# Pairing a minibinder with a strand and its neighboring helix

An exposed β-strand poses a two-part chemical problem. Its backbone offers hydrogen bonds that demand close alignment, while the side chains around it present a mixture of nonpolar surface and charge. The target here, a putative ATP-binding protein from Microbacteriaceae, has such a strand beside a helix, and an 87-residue minibinder must accommodate both.

Target sequence: MEIRIGIEHSAREITFESNQSAAEIETLLTDAFKSGVARFVDDRERVFLVNAEKITFLEIGEETQRRIGFVA

Starting binder: NDDEDPNVIEILNVGDARFVLEGEILSVEIKSPRVKERTKEIVKEQGVMALFMPAPGGYYLILIFSKSRRMLRLVRDLVIEAVRELQ

Here is the predicted structure of the unmutated complex.
Amino acid sequence: MEIRIGIEHSAREITFESNQSAAEIETLLTDAFKSGVARFVDDRERVFLVNAEKITFLEIGEETQRRIGFVA
Amino acid sequence: NDDEDPNVIEILNVGDARFVLEGEILSVEIKSPRVKERTKEIVKEQGVMALFMPAPGGYYLILIFSKSRRMLRLVRDLVIEAVRELQ
Repeated sequence: MEIRIGIEHSAREITFESNQSAAEIETLLTDAFKSGVARFVDDRERVFLVNAEKITFLEIGEETQRRIGFVA
Repeated sequence: NDDEDPNVIEILNVGDARFVLEGEILSVEIKSPRVKERTKEIVKEQGVMALFMPAPGGYYLILIFSKSRRMLRLVRDLVIEAVRELQ
């Protein structure tokens, strides 16, 4: 599942792949909203800590299948 | 039914969009990708945190977080204007 994060005062987005479900991501952000720190884990088990005050949005992309039109 | 009571749930439908304000979260269901992209600009300008998710039926579900219900109402009103303008 592709994750895109918008950062305050930046036009660039942070992107990574996650094995977490949408529900797990929702819980993660709800907790980060309260605690001030968002802890993300990508599909290679790398840990990212982000100051929640700097996050403007997190977008869950659809399962990427840009090859479906050529492969399936 | 006090405007400041955090247990009060505010529900509003505008076109295909549905807005639910409950506690510290404004939930928005919309169908238009253009409104979704405008909403990213809105939350960035207002400095609030939002989660954007695909939802069944080709909708987008957007959760917007703030400890200020006034801020959530402001964001809701801005997104409503986007819905009316962009459909």

All structures and binding effects described here are computational estimates that only experiments could confirm.

In the starting model, binder strand 4 lies alongside the target strand, with A50 and F52 making backbone hydrogen bonds to target T56, L58 and I60. Binder M49, L51, L63 and F65 meet the target helix that carries E26, L29, T30 and F33. From binder helix 1, K36 and K40 form salt bridges with target E59, while K44 reaches the backbone of target S10.

Each step makes one or more replacements in the working design, the best binder so far, and is judged against it. Residues belong to the binder unless identified as the target's.

## The paired strands and their flanks

In step 1, K44Y + S66D is predicted to destabilize the complex severely. K44 originally hydrogen-bonds to the backbone of target S10 and rests against target T56, while loop residue S66 grazes target F33. The variant cannot be placed reliably on the target. A bulky ring at 44 or a charge near the target's phenyl ring could be responsible, and neither replacement is kept.

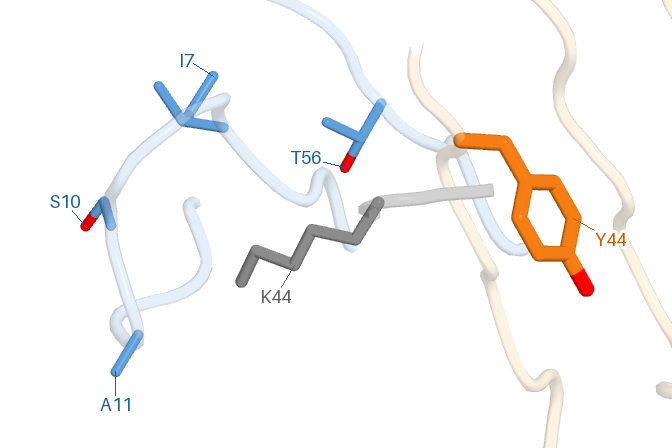
K44Y is overlaid on the earlier pose near target I7, S10, A11 and T56, with the old side chain gray, the new one orange and target residues blue. Here and below, any dashes link polar atoms that lie close in one sampled model; the description keeps to bonds found in a majority of the models.

Step 2, I9V + F52I, is predicted to bind better, and it becomes the working design. Loop position 9 has no lasting contact with the target in either form. On strand 4, I52 lies against target F57 and E59 and bonds to the backbone of target L58 and I60, just as phenylalanine does. The contacts therefore leave the gain unexplained, although β-branched residues such as isoleucine generally suit strands.

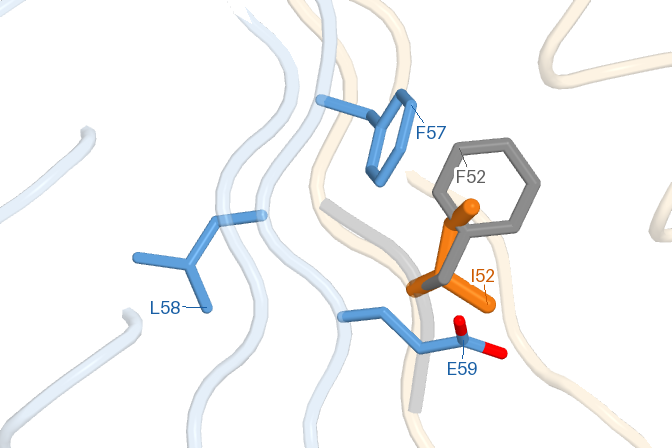
F52I is shown beside target F57, L58 and E59.

With K36R + I52F, step 3 is predicted to bind much worse. R36 preserves the salt bridge to target E59 but loses lysine's close packing against it, and F52 has the same partners as I52. The result fits a preference for isoleucine at 52, though the arginine may contribute to the loss. K36 and I52 stay.

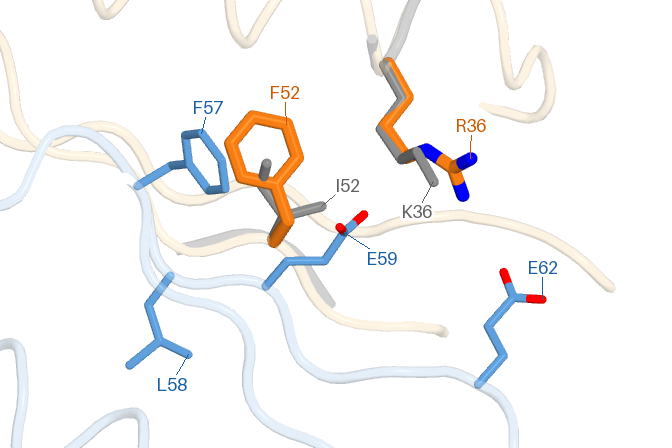
I52F and K36R appear with target F57, L58, E59 and E62.

Step 4 introduces A50E + L51D, which is predicted to destabilize the complex greatly. In the working design, A50 pairs with the backbone of target T56 and L58, and L51 nestles among target E26, L29, L58 and I60. No dependable bound arrangement emerges for the variant, which is discarded. A likely cause is the cost of stripping water from carboxylates, particularly at 51, where the neighbors are nonpolar or acidic.

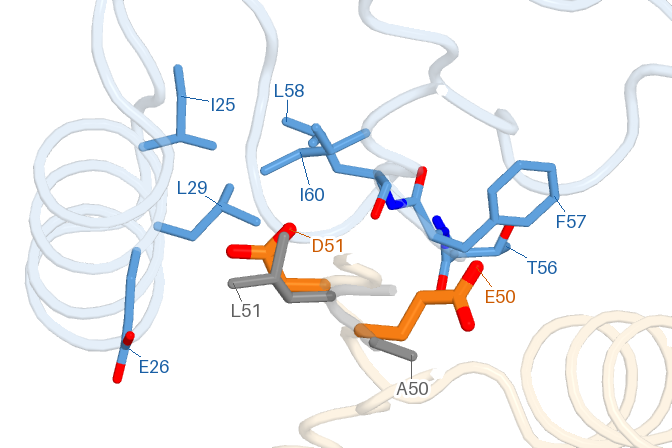
L51D and A50E are superimposed on the earlier pose among target E26, L29, T56, L58 and I60.

The variant in step 5, L51I + G58Y, is predicted to bind worse. I51 still touches E26 and L29 on the target helix but no longer reaches L58 and I60 on the target strand. Binder position 58, in strand 5, makes no consistent contact either way. Leucine's shape may bridge helix and strand more effectively, although an effect of the tyrosine cannot be excluded. Both replacements are dropped.

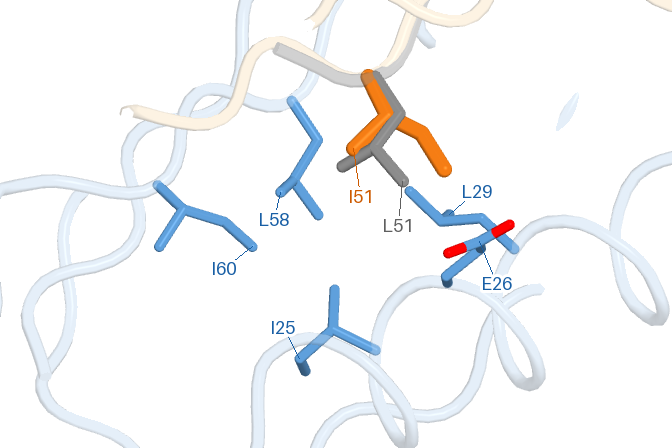
L51I is shown with target I25, E26, L29, L58 and I60.

In step 6, I52E alone is predicted to destabilize the complex strongly. Isoleucine contacts target F57 and E59 from within the paired strand, whereas the glutamate variant has no trustworthy binding geometry. Glutamate probably gives poorer cover to the aromatic ring and repels the target's carboxylate. I52 is retained.

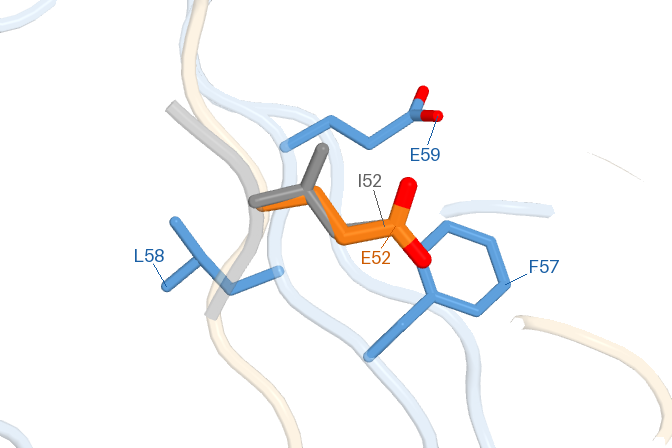
I52E appears next to target F57, L58 and E59.

## The target helix and the interface rim

Step 7 makes the replacement F65W, which is predicted to stabilize the complex. In the working design, F65 on strand 5 contacts only target F33; tryptophan extends across target L29 and T30 as well. Its larger ring plausibly buries more of the helix surface. The gain comes even though K40 now approaches the like charge of target R4, and W65 is carried forward.

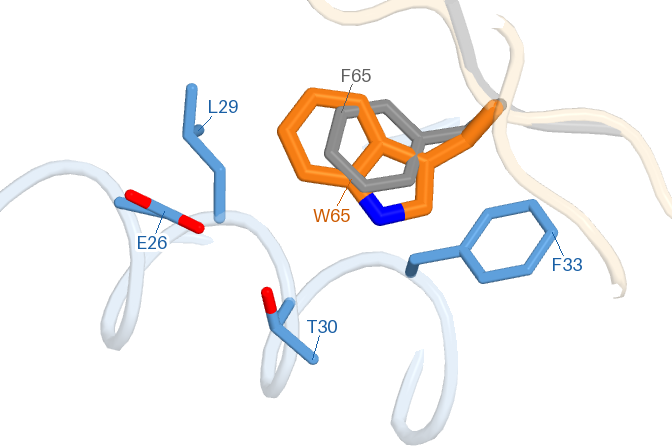
F65W is shown against target E26, L29, T30 and F33.

Q46K, in step 8, is predicted to leave binding essentially unchanged. Neither side chain at this helix 1 position engages the target steadily. Elsewhere, Y60 gains a hydrogen bond to target E62 and K40 is no longer close to target R4, but these shifts bring no clear benefit. The working design keeps Q46.

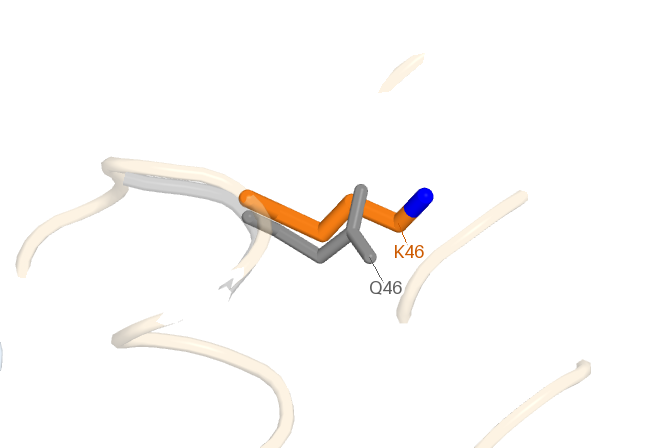
Q46K is shown with no target residue near enough to draw.

Step 9 combines L51H + S66L and is predicted to bind far worse. L51 normally spans the target helix and strand, while S66 only brushes target F33. The variant's position on the target is too uncertain to assign contacts. A polar, rigid imidazole may fit leucine's site poorly, but the replacement at 66 could also matter. Neither is adopted.

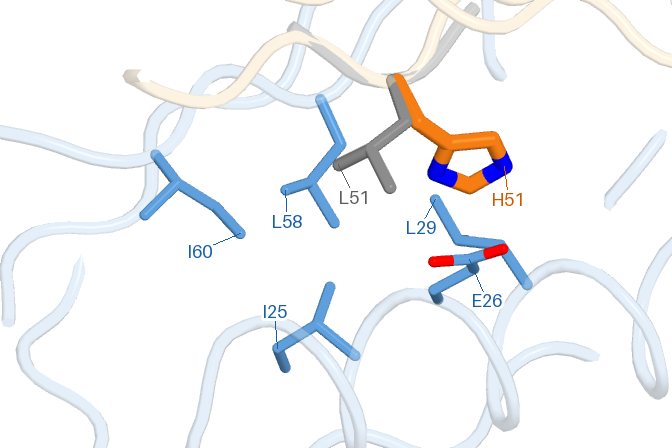
L51H is laid onto the earlier pose beside target I25, E26, L29, L58 and I60.

In step 10, S66N is predicted to destabilize the complex. Asparagine makes the same marginal contact with target F33 as serine, yet E24 and K67 both lose their packing against that ring. Serine may therefore act indirectly, allowing a loop shape that positions nearby residues. It remains in the working design.

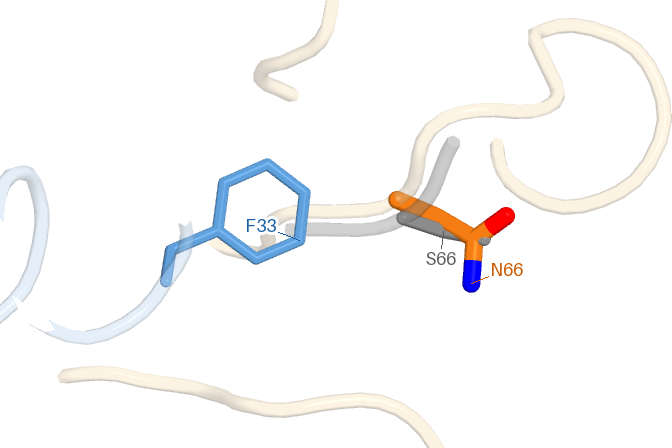
S66N appears beside target F33.

For step 11, E24D + I25T is predicted to bind about as well as the working design. The shorter D24 still reaches target F33 from its loop, and position 25 on strand 3 has no regular target partner before or after. K40 again loses its proximity to target R4 without evident advantage. The pair seems tolerated but is not carried forward.

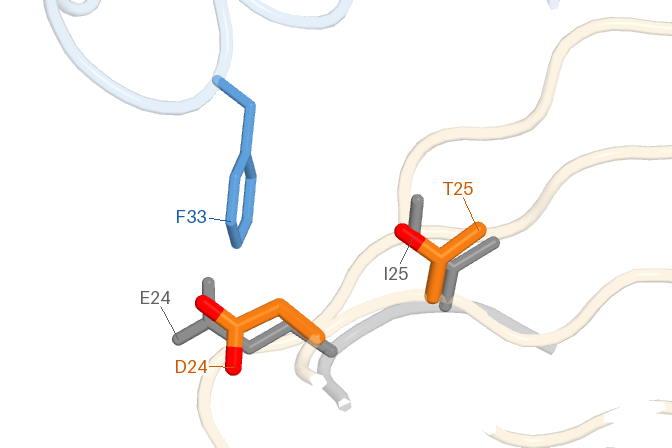
E24D and I25T are shown with target F33.

## The binder's supporting sheet and helix

Step 12, Y59W + L61K, is predicted to stabilize the complex, and both replacements enter the working design. Neither strand 5 position contacts the target consistently, with old or new side chains. Elsewhere, K40 is no longer near target R4, and I52 loses contact with target F57. Relief of charge repulsion is a weak explanation, since it also occurs in steps 8 and 11 without benefit. An effect within the binder's own fold is possible, but the contacts do not establish a cause.

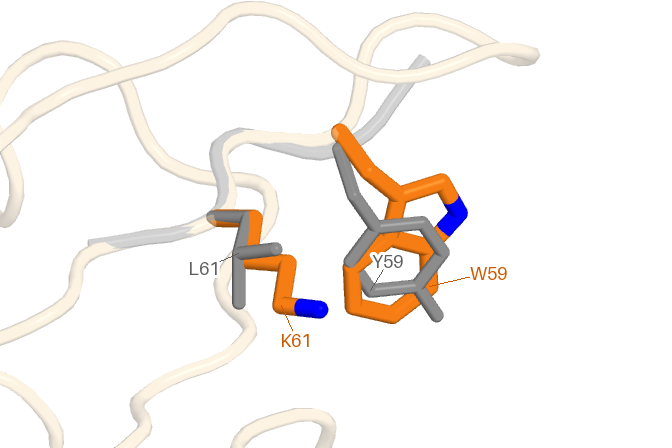
Y59W and L61K are shown with no target residue within drawing range.

In step 13, K40E + K44R is predicted to bind much worse. K40 lies against target F57 and E59 and forms a salt bridge with the latter; E40 gives up these interactions and sets one negative charge beside another. R44 still touches target T56 but loses the hydrogen bond to target S10. Meanwhile, I52 regains target F57, and E37 is no longer close to target E59. Charge reversal is a plausible cause, though its effect cannot be separated from that of R44. Both lysines stay.

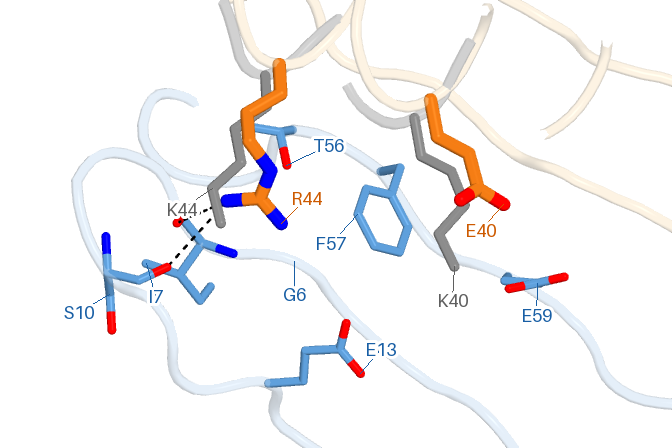
K44R and K40E appear with target residues including S10, T56, F57 and E59.

K44Y + V48Y, in step 14, is predicted to destabilize the complex substantially. Y44 retains both the hydrogen bond to target S10 and the contact with target T56. In the loop, Y48 skims target I55 and T56 as valine does, and I52 recovers its contact with target F57. Nothing in these contacts accounts for so large a loss, which shows that keeping the same partners does not guarantee an equally favorable prediction. The variant is set aside.

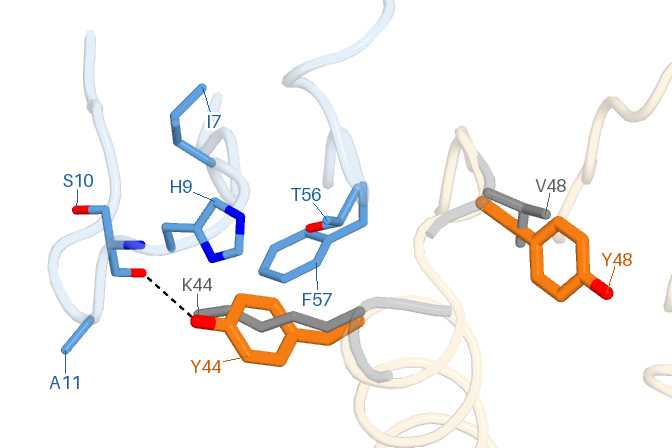
K44Y and V48Y are shown near target I7, H9, S10, A11, T56 and F57.

## The surface between target helix and strand, and outlying positions

Step 15 introduces M49Y + A50L and is predicted to bind far worse. M49 ordinarily fits among target L29, F33 and I55, next to the backbone pairing made by A50. The variant yields no convincing model of the bound state. A rigid ring at 49 and added bulk at 50 may crowd this end of strand 4, though their separate effects are unknown. M49 and A50 are kept.

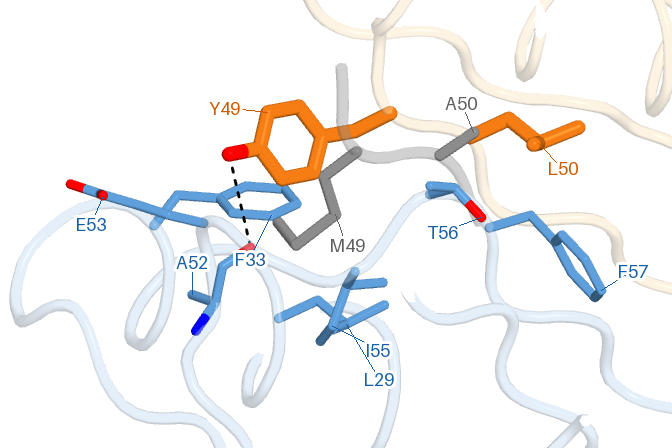
M49Y and A50L appear among target residues including L29, F33, I55 and T56.

In step 16, K44S + W65L is predicted to destabilize the complex. S44 hydrogen-bonds to target T56 in place of target S10. L65 keeps target F33 but loses target L29 and T30, and K67 also parts from target F33. New contacts from M49 to target A52 and from I52 to target F57 apparently do not compensate. Reduced coverage of the helix would agree with step 7, although serine may share responsibility. The working design stands.

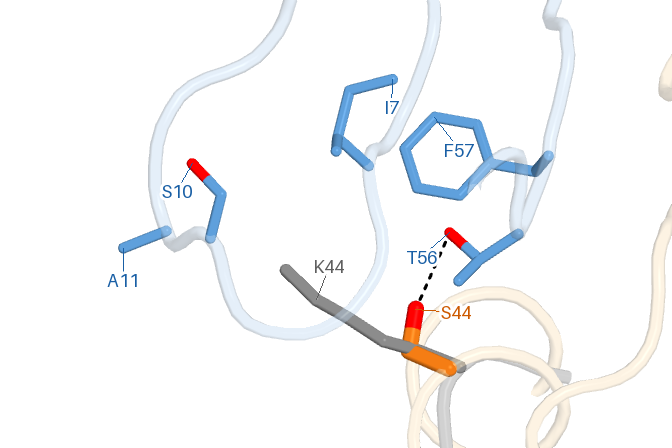
K44S is shown beside target I7, S10, A11, T56 and F57.

The single replacement M49H in step 17 is predicted to bind worse. Histidine keeps target F33, touches target E53 and hydrogen-bonds to the backbone of target I55, but it loses methionine's packing with target L29 and I55. Although I52 regains target F57, W65 loses target L29 and T30, and E24 loses target F33. The new polar bond seems a poor exchange for this nonpolar packing, and methionine stays.

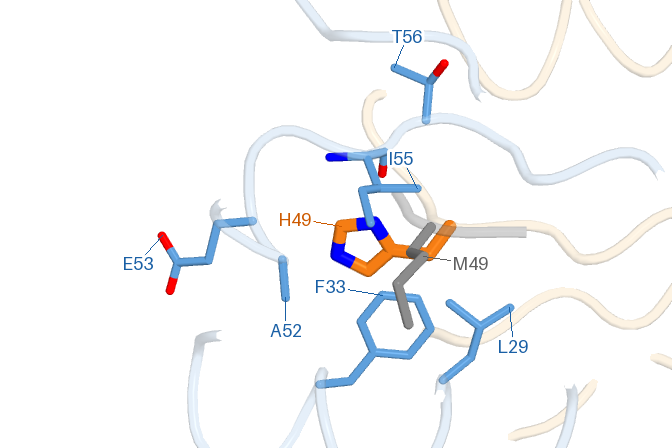
M49H appears with target L29, F33, A52, E53, I55 and T56.

Step 18, L12E + W59Y, is predicted to have little effect on the stability of the complex. Neither position 12 on strand 1 nor position 59 on strand 5 holds a persistent target contact in either design. The tolerated return to tyrosine hints that K61 matters more than W59 in step 12, but the accompanying L12E prevents a clean comparison. Neither replacement is taken up.

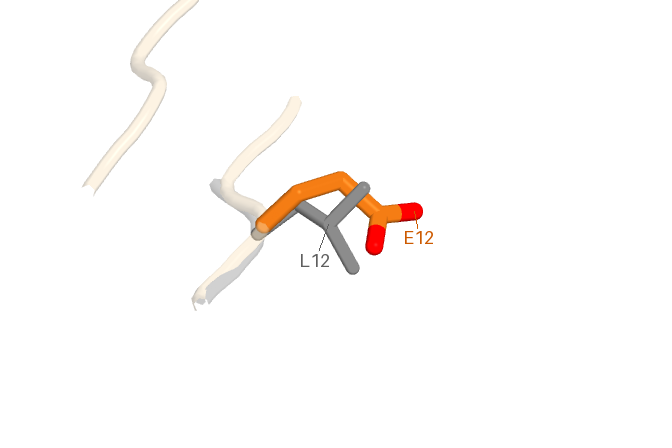
L12E is shown without target residues, as none lies close enough.

## What the target asks of a binder

The best design overall is the one reached in step 12. It carries I9V + F52I + Y59W + L61K + F65W and is predicted to bind far better than the starting binder, with a confidently modelled interface.

Final binder: NDDEDPNVVEILNVGDARFVLEGEILSVEIKSPRVKERTKEIVKEQGVMALIMPAPGGWYKILIWSKSRRMLRLVRDLVIEAVRELQ

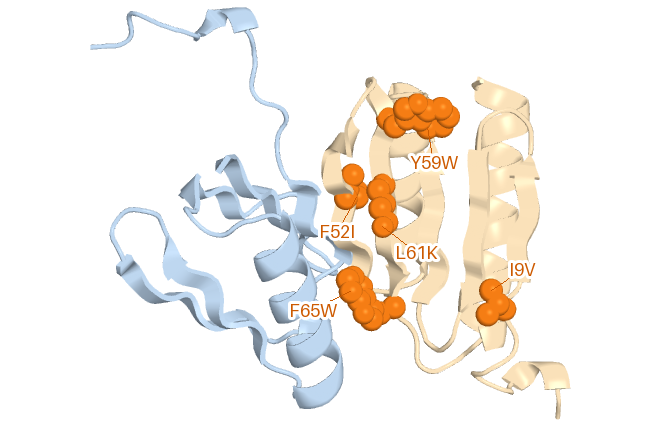
The whole final complex shows the target in pale blue, the binder in pale orange and the side chains that differ from the start as orange spheres.

The predictions favor a binder strand that pairs with the backbone of target T56, L58 and I60 and carries nonpolar side chains of particular shapes: flexible methionine at 49, small alanine at 50, leucine at 51 and isoleucine at 52. M53, P54 and Y60 extend the interface toward target I60 and E62. Against the target helix, a broad aromatic side chain at 65 is preferred, and F65W is the only gain traceable to a single replacement. A small serine at 66 appears to help E24 and K67 stay against target F33.

On binder helix 1, the models favor keeping lysines at 36 and 40 opposite target E59, and at 44 near target S10, although this evidence comes entirely from paired replacements. They also favor W59 and K61 together, for reasons the contacts do not reveal. They disfavor acidic residues in the paired strand, histidine in its nonpolar sites, added bulk around positions 48 to 50, and further negative charge facing target E59.